Q: What is the target?

A: It is a Shewanella toxin of the YhaV family, from a type II toxin-antitoxin system, and the sequence may cover just one domain. The site is a mostly helical surface mixing acidic and hydrophobic side chains, with neighboring loops.

Q: Here is the target sequence: MNWAKLWHPIYEEKYLALLTLVEREIEHSPEHFYESKIYKFFECVTDCMENRIFIDPTLPEFVLGNTLGKEHRDWRRAKKGMPNRYRLFFKYATVNEHIVLAWFNDENTLRKAGSKTDVYEVFKKMLSRGEIPSDMQELITASSVTKIQKIT

And here is the starting design, a helical minibinder of 73 residues: NERELIMELAQIVVDLLEKAKRARRNRRKRRRVRREIKRFIRRLRRILENPDFKSKETIEQFIRILRALLFFL

Computed backbone of the complex, before any changes:
């Protein structure tokens, strides 16, 4: 599979913020930064995208069913490999071989069933508000704004 | 000494992180930063080949950060 790998601007912003925190950990402790909670979270997110989602986004472990509503059944999330109560959301389309990383939660939106701040409730609201397009073509178009020249 | 080398390498990693953030809107700058990252990863890999270098985990984690930057750029 030769997947085109894209990031929604919201994902990119969160990942850059995480990288800035990692940068601070490196400055604070050049020899031991990788022992920090911040770095371990960065490692979890990075491993999920590089070694699992980008390798095969079609794995059954990513399937959500109706968790986001029946109109959003084609969304996927990584749970395995993420820290407890964290999720990473993405979408893919086999026909055009695209993967789009959309969002991951933080300590303010941990998984907690029944809570308004629950990770799935927050993401569902982001979709309903149009902050992240649910249509795959619109999602690709929104993500291509932040896309580098990846064909090179 | 090895500690001084690690501090120097850490500064280069920080500098590359900053360059990557500044280059994200400029296609030519992104290509240039990508090449710098790839060259630096090769340097780090050569350090890992030295059996007398003890802090290999630190170097491996620098490489991981840099590879993540390549996906971003």

How are changes judged?

A: Each design is compared with the baseline, the best one so far. Both the structures and the shifts in binding come from computational modelling, not measurement.

Q: The binder's R22, in helix 1, has no stable contact with the target. What does R22->A do?

A: Predicted binding stays about the same. The alanine makes no lasting contact either, so the interface probably has little use for this side chain.

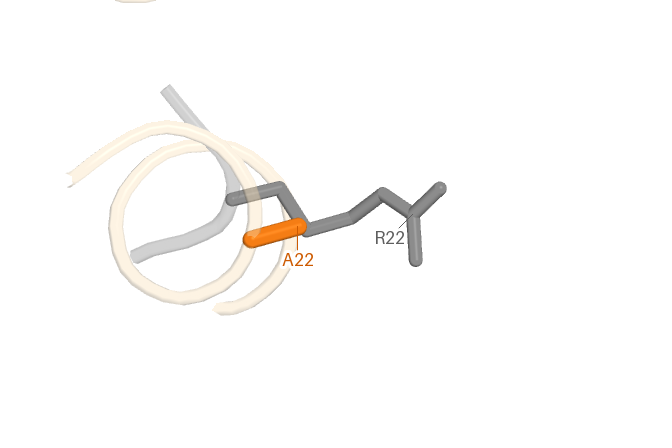
The change R22->A, with no target residue near enough to draw; close-ups show the old side chain in gray, the new one in orange and target residues in blue. In every panel, a dashed line is a polar contact in that particular model; the text goes by what most predictions agree on, which may be fewer bonds.

Q: What about K21->N + A68->L? In helix 1, K21 hydrogen-bonds to the target's T20 and forms a salt bridge with its E23. In helix 3, A68 rests against the target's F42.

A: The pair is predicted to impair binding. N21 only grazes the target's L16, while L68 meets its Y15, F42 and T46. The binder's L17, Q61 and I65 each lose an interaction too. Short, neutral asparagine cannot replace the salt bridge, and leucine may crowd its neighbors, but either change could be responsible.

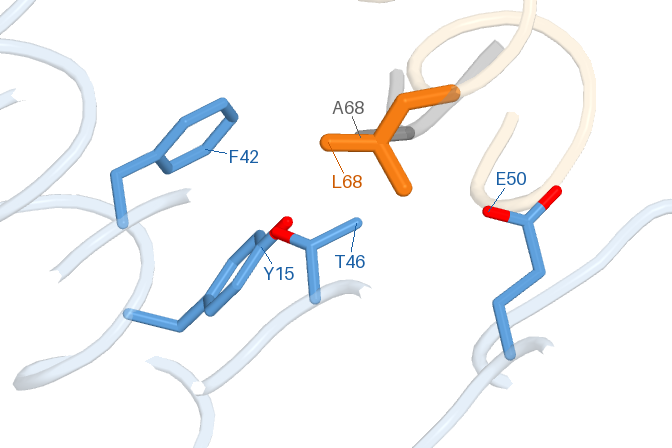
The change A68->L, with target residues Y15, F42, T46 and E50.

Q: A10, in the binder's first helix, lies against the target's P30. How does A10->G fare?

A: It is predicted to leave binding much as it is. Glycine just brushes the target's I26, and some helix 3 packing slips away. The alanine's methyl group seems dispensable.

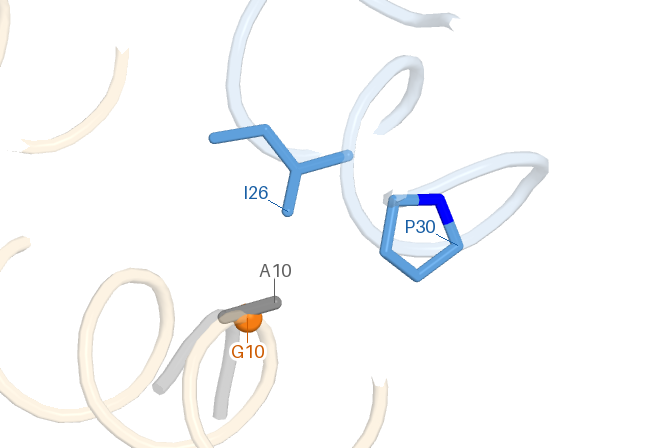
The change A10->G, with target residues I26 and P30.

Q: A turn earlier, the binder's I6 packs against the target's P30 and E31. What happens with I6->T?

A: This is predicted to impair binding greatly. Threonine holds no steady contact, and the binder shifts its pose. Its L17 leaves the target's L19, its K21 loses the hydrogen bond to T20, and its F71 leaves the target's F54. A shorter side chain may fail to reach the loop that steadies this end of the helix.

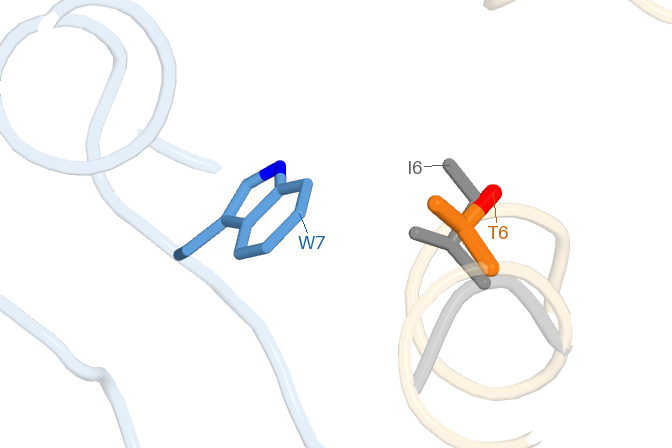
The change I6->T, with the old binder overlaid on the new pose and target residue W7 drawn.

Q: In helix 3, the binder's R64 forms a salt bridge with the target's E43. And R64->K?

A: That is predicted to improve binding, so it becomes the baseline. Lysine keeps the salt bridge and also packs against E43. The charge is unchanged, so the gain plausibly comes from a slimmer side chain fitting more closely beside the acid.

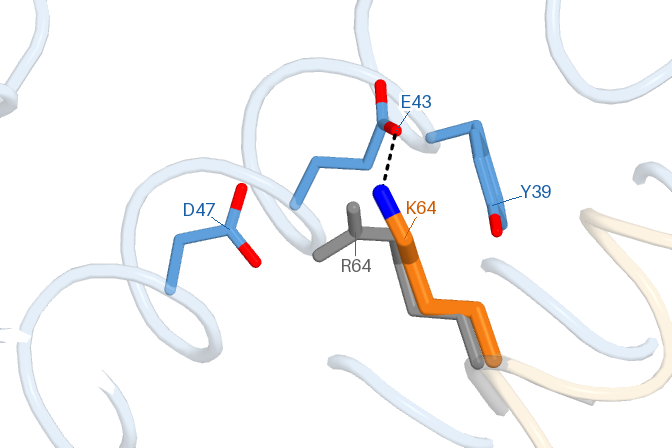
The change R64->K, with target residues Y39, E43 and D47.

Q: In this baseline, R24 of helix 1 forms salt bridges with the target's E12 and E13 and leans on its L16. What does R24->E do?

A: The prediction hardly moves. Glutamate makes no stable contact, and the binder's K21 loses its hydrogen bond to the target's T20, while the binder's M7 picks up the target's P30. Even with the charge reversed there is no clear cost, perhaps because exposed salt bridges contribute little in water.

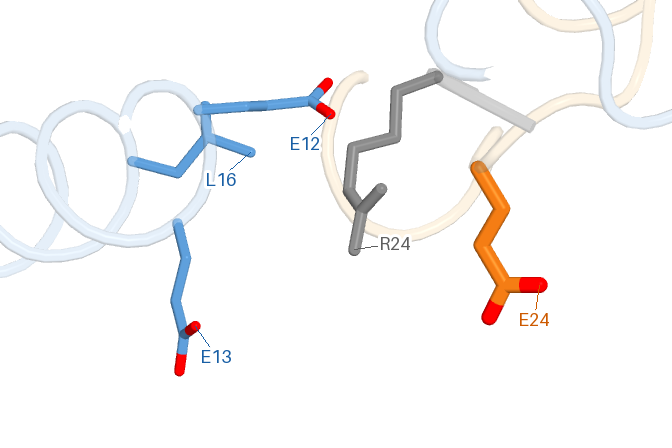
The change R24->E, with target residues E12, E13 and L16.

Q: Consider R3->K + I6->K in helix 1. R3 packs and forms a salt bridge with the target's E31, and I6 touches its P30 and E31.

A: Together they are predicted to make little difference to binding. K3 scarcely reaches E31, but K6 packs against it and takes over the salt bridge. The binder's T58 loses a hydrogen bond to the E31 backbone. Position 6 evidently need not be hydrophobic: lysine may succeed where threonine does not because it still reaches the loop.

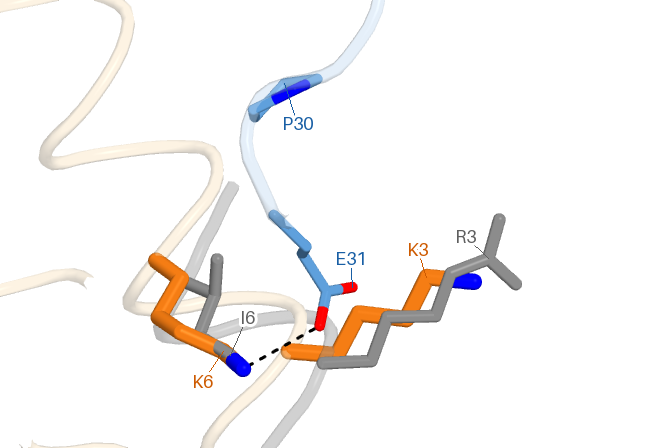
The changes R3->K + I6->K, with target residues P30 and E31.

Q: How about R25->L + L69->F? The binder's R25, in a loop, lies against the target's Q149, and L69, in helix 3, lightly touches the target's L19.

A: The combination is predicted to impair binding. L25 has no lasting contact, while F69 packs on the target's L16 and L19. The binder's K21 and F71 gain packing, but its L17 leaves L19, and its T58 and Q61 lose hydrogen bonds involving backbone atoms. The ring may displace its neighbors, though this design alone cannot separate the changes.

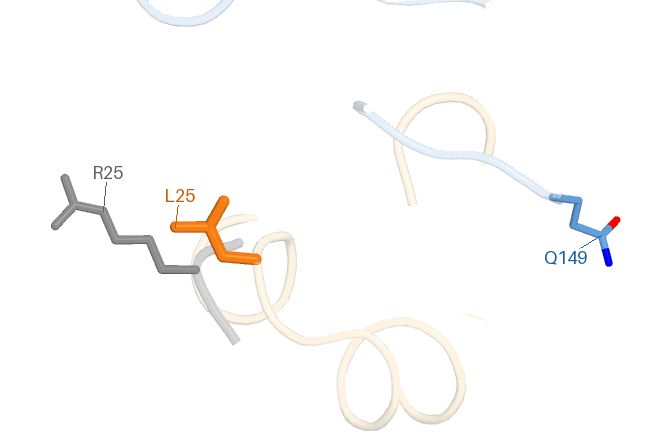
The change R25->L, with target residue Q149.

Q: Take R3->M + N26->S. R3 has its packing and salt bridge with the target's E31, while the binder's loop residue N26 has no steady partner.

A: Binding is expected to be about level with the baseline. Methionine still packs on E31 without the salt bridge, serine stays uninvolved, and the binder's T58 loses its hydrogen bond. A positive charge at position 3 appears optional.

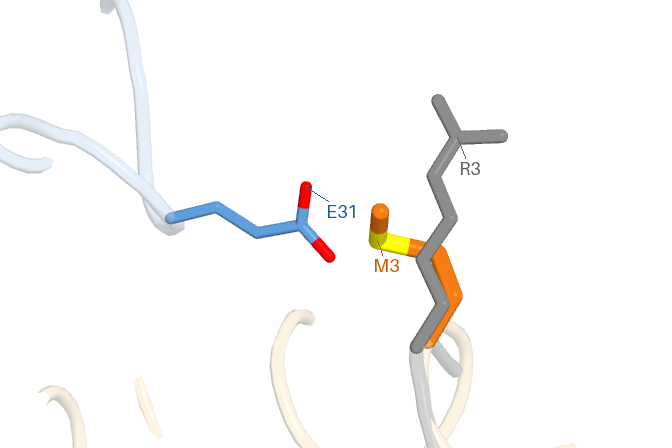
The change R3->M, with target residue E31.

Q: E18, in binder helix 1, presses against the target's E23, placing like charges close together. What comes of E18->D?

A: No real change in binding is predicted. Aspartate gives up the packing but remains near E23, and T58 of the binder again loses its hydrogen bond. Shortening the acid presumably leaves any repulsion in place.

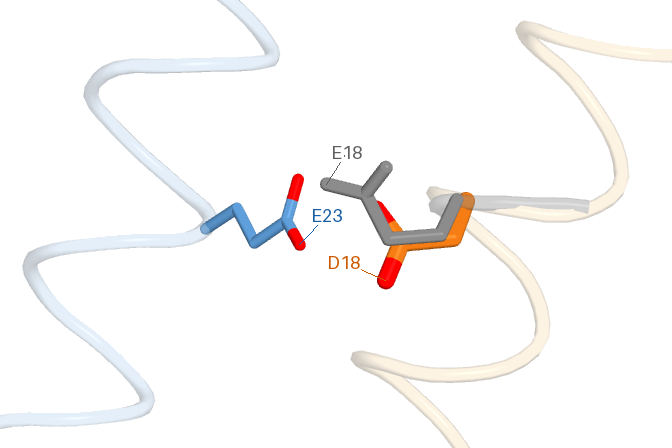
The change E18->D, with target residue E23.

Q: In helix 2, the binder's R30 hydrogen-bonds to the backbone of the target's K147. What does R30->A do?

A: It is predicted to leave binding roughly unchanged. Alanine makes no stable contact, which suggests that this bond to the target's terminal loop is worth little.

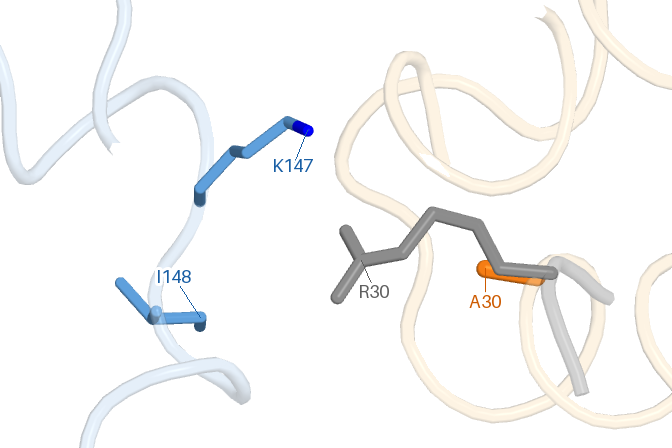
The change R30->A, with target residues K147 and I148.

Q: The binder's N26 has no regular contact from its loop. What about N26->W?

A: Modelled binding is much the same. Tryptophan reaches the target's K150, but lying against a probably mobile lysine may bury too little surface to matter.

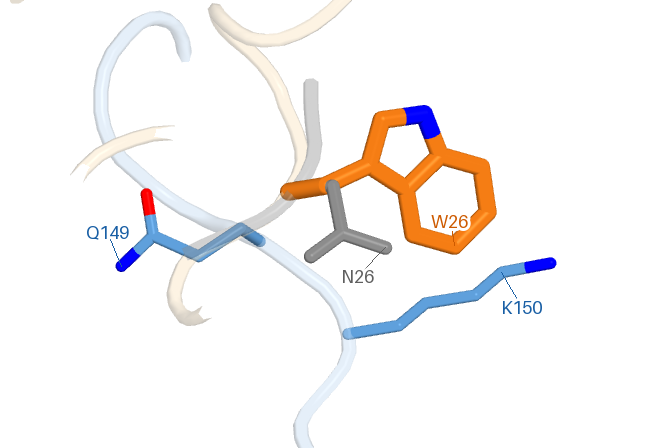
The change N26->W, with target residues Q149 and K150.

Q: And R25->L alone, at the loop position that touches the target's Q149?

A: By itself it is predicted to have little effect on binding, although leucine loses that contact. This points to L69->F, alone or in combination, as the likely source of the earlier pair's decline.

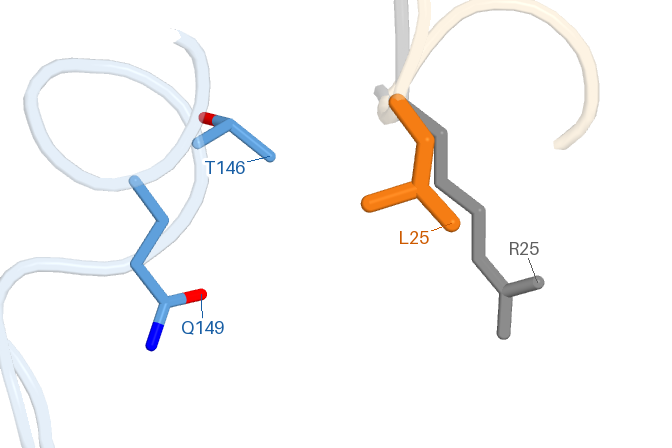
The change R25->L, with target residues T146 and Q149.

Q: E57, in binder helix 3, packs against the target's Y34. How does E57->D do?

A: The prediction stays close to the baseline. Aspartate only skims Y34, and the binder's T58 and Q61 lose their backbone-mediated hydrogen bonds to the target's E31 and Y39. These contacts seem to matter little here.

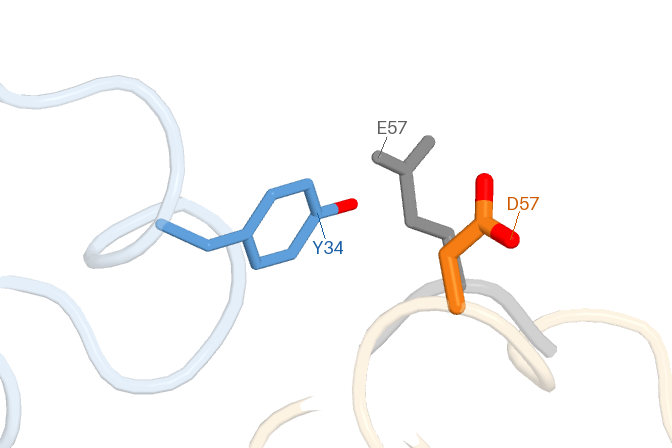
The change E57->D, with target residue Y34.

Q: What does R24->N do to the binder arginine that pairs with the target's E12 and E13 and covers its L16?

A: It is predicted to neither improve nor impair binding noticeably. Asparagine has no steady contact, and the binder's T58 loses its hydrogen bond. As with glutamate, the arginine's interactions appear expendable.

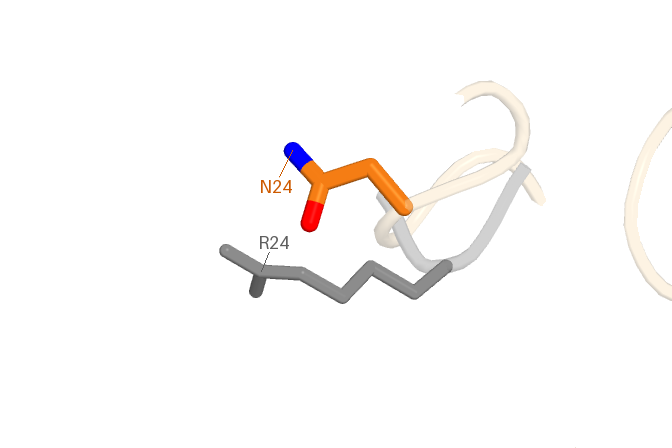
The change R24->N, with the old binder overlaid on the new pose and no target residue near enough to draw.

Q: What about E57->K + F71->L, both in helix 3? E57 lies on the target's Y34, and F71 on its K5, W7, M49 and F54.

A: This pair is predicted to improve binding and becomes the baseline. K57 still packs on Y34. L71 keeps W7, reaches the target's I148 and forms a backbone-to-backbone hydrogen bond with its K147. The binder's K64 and A68 gain the target's F42 and Y15, respectively, although the binder's Q61 loses its backbone bond and its R30 sits near the like-charged K147.

Leucine may leave room for the target's terminal loop to close in, and lysine may suit the generally acidic site. Neither change is tested alone, so neither can take the credit.

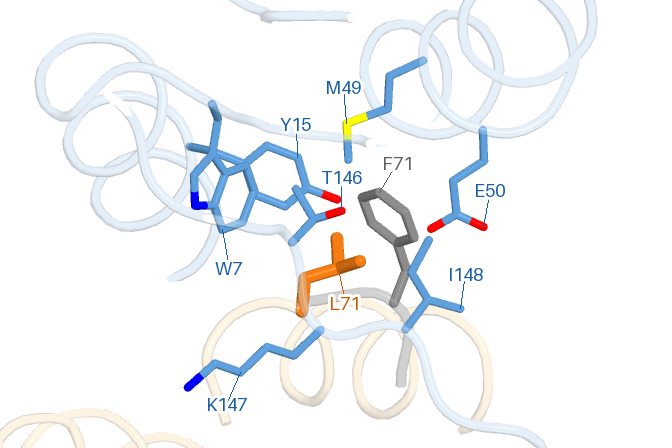
The change F71->L, with target residues W7, Y15, M49, E50, T146, K147 and I148.

Q: Which design is best overall?

A: The one carrying E57->K + R64->K + F71->L, which is predicted to improve binding over the start and has a confidently modelled interface. Its sequence is: NERELIMELAQIVVDLLEKAKRARRNRRKRRRVRREIKRFIRRLRRILENPDFKSKKTIEQFIKILRALLLFL

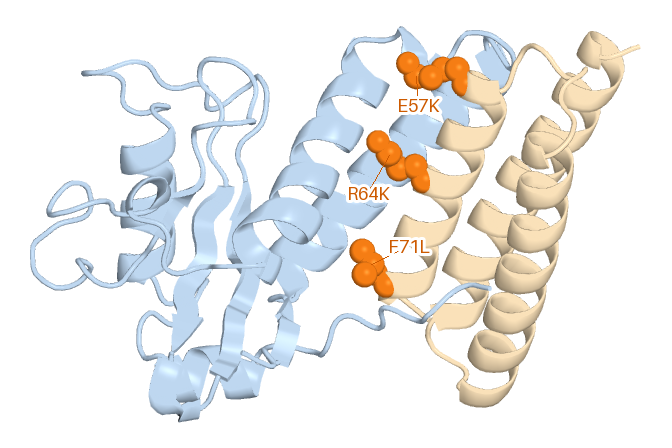
The final complex, with the target in pale blue, the binder in pale orange and side chains that differ from the start as orange spheres.

Q: So what does this target want from a binder?

A: The predictions favor hydrophobic packing bordered by long, positive side chains. In helix 1, the binder's V14 and L17 cover the target around L19, E23 and I26. In helix 3, its Q61, F62 and I65 meet the aromatic patch of F33, Y34, Y39 and F42, and its F72 lies by W7 and Y15. These positions are never varied, so their importance is inferred from contacts.

The clearest preference is lysine at binder position 64, beside the target's E43 and D47. Lysine at 57 and leucine at 71 are favored as a pair. Position 6 seems to need reach toward the target's P30 and E31, as isoleucine or lysine provides, although I6 has no steady contact in the final model.

The predictions argue most strongly against threonine at 6. They also favor keeping K21 with a small A68, and avoiding phenylalanine at 69, though that evidence comes from paired changes. Binder positions 3, 10, 18, 22, 24, 25, 26 and 30 tolerate the substitutions tried, so adding or removing a contact at the rim is not in itself expected to change binding.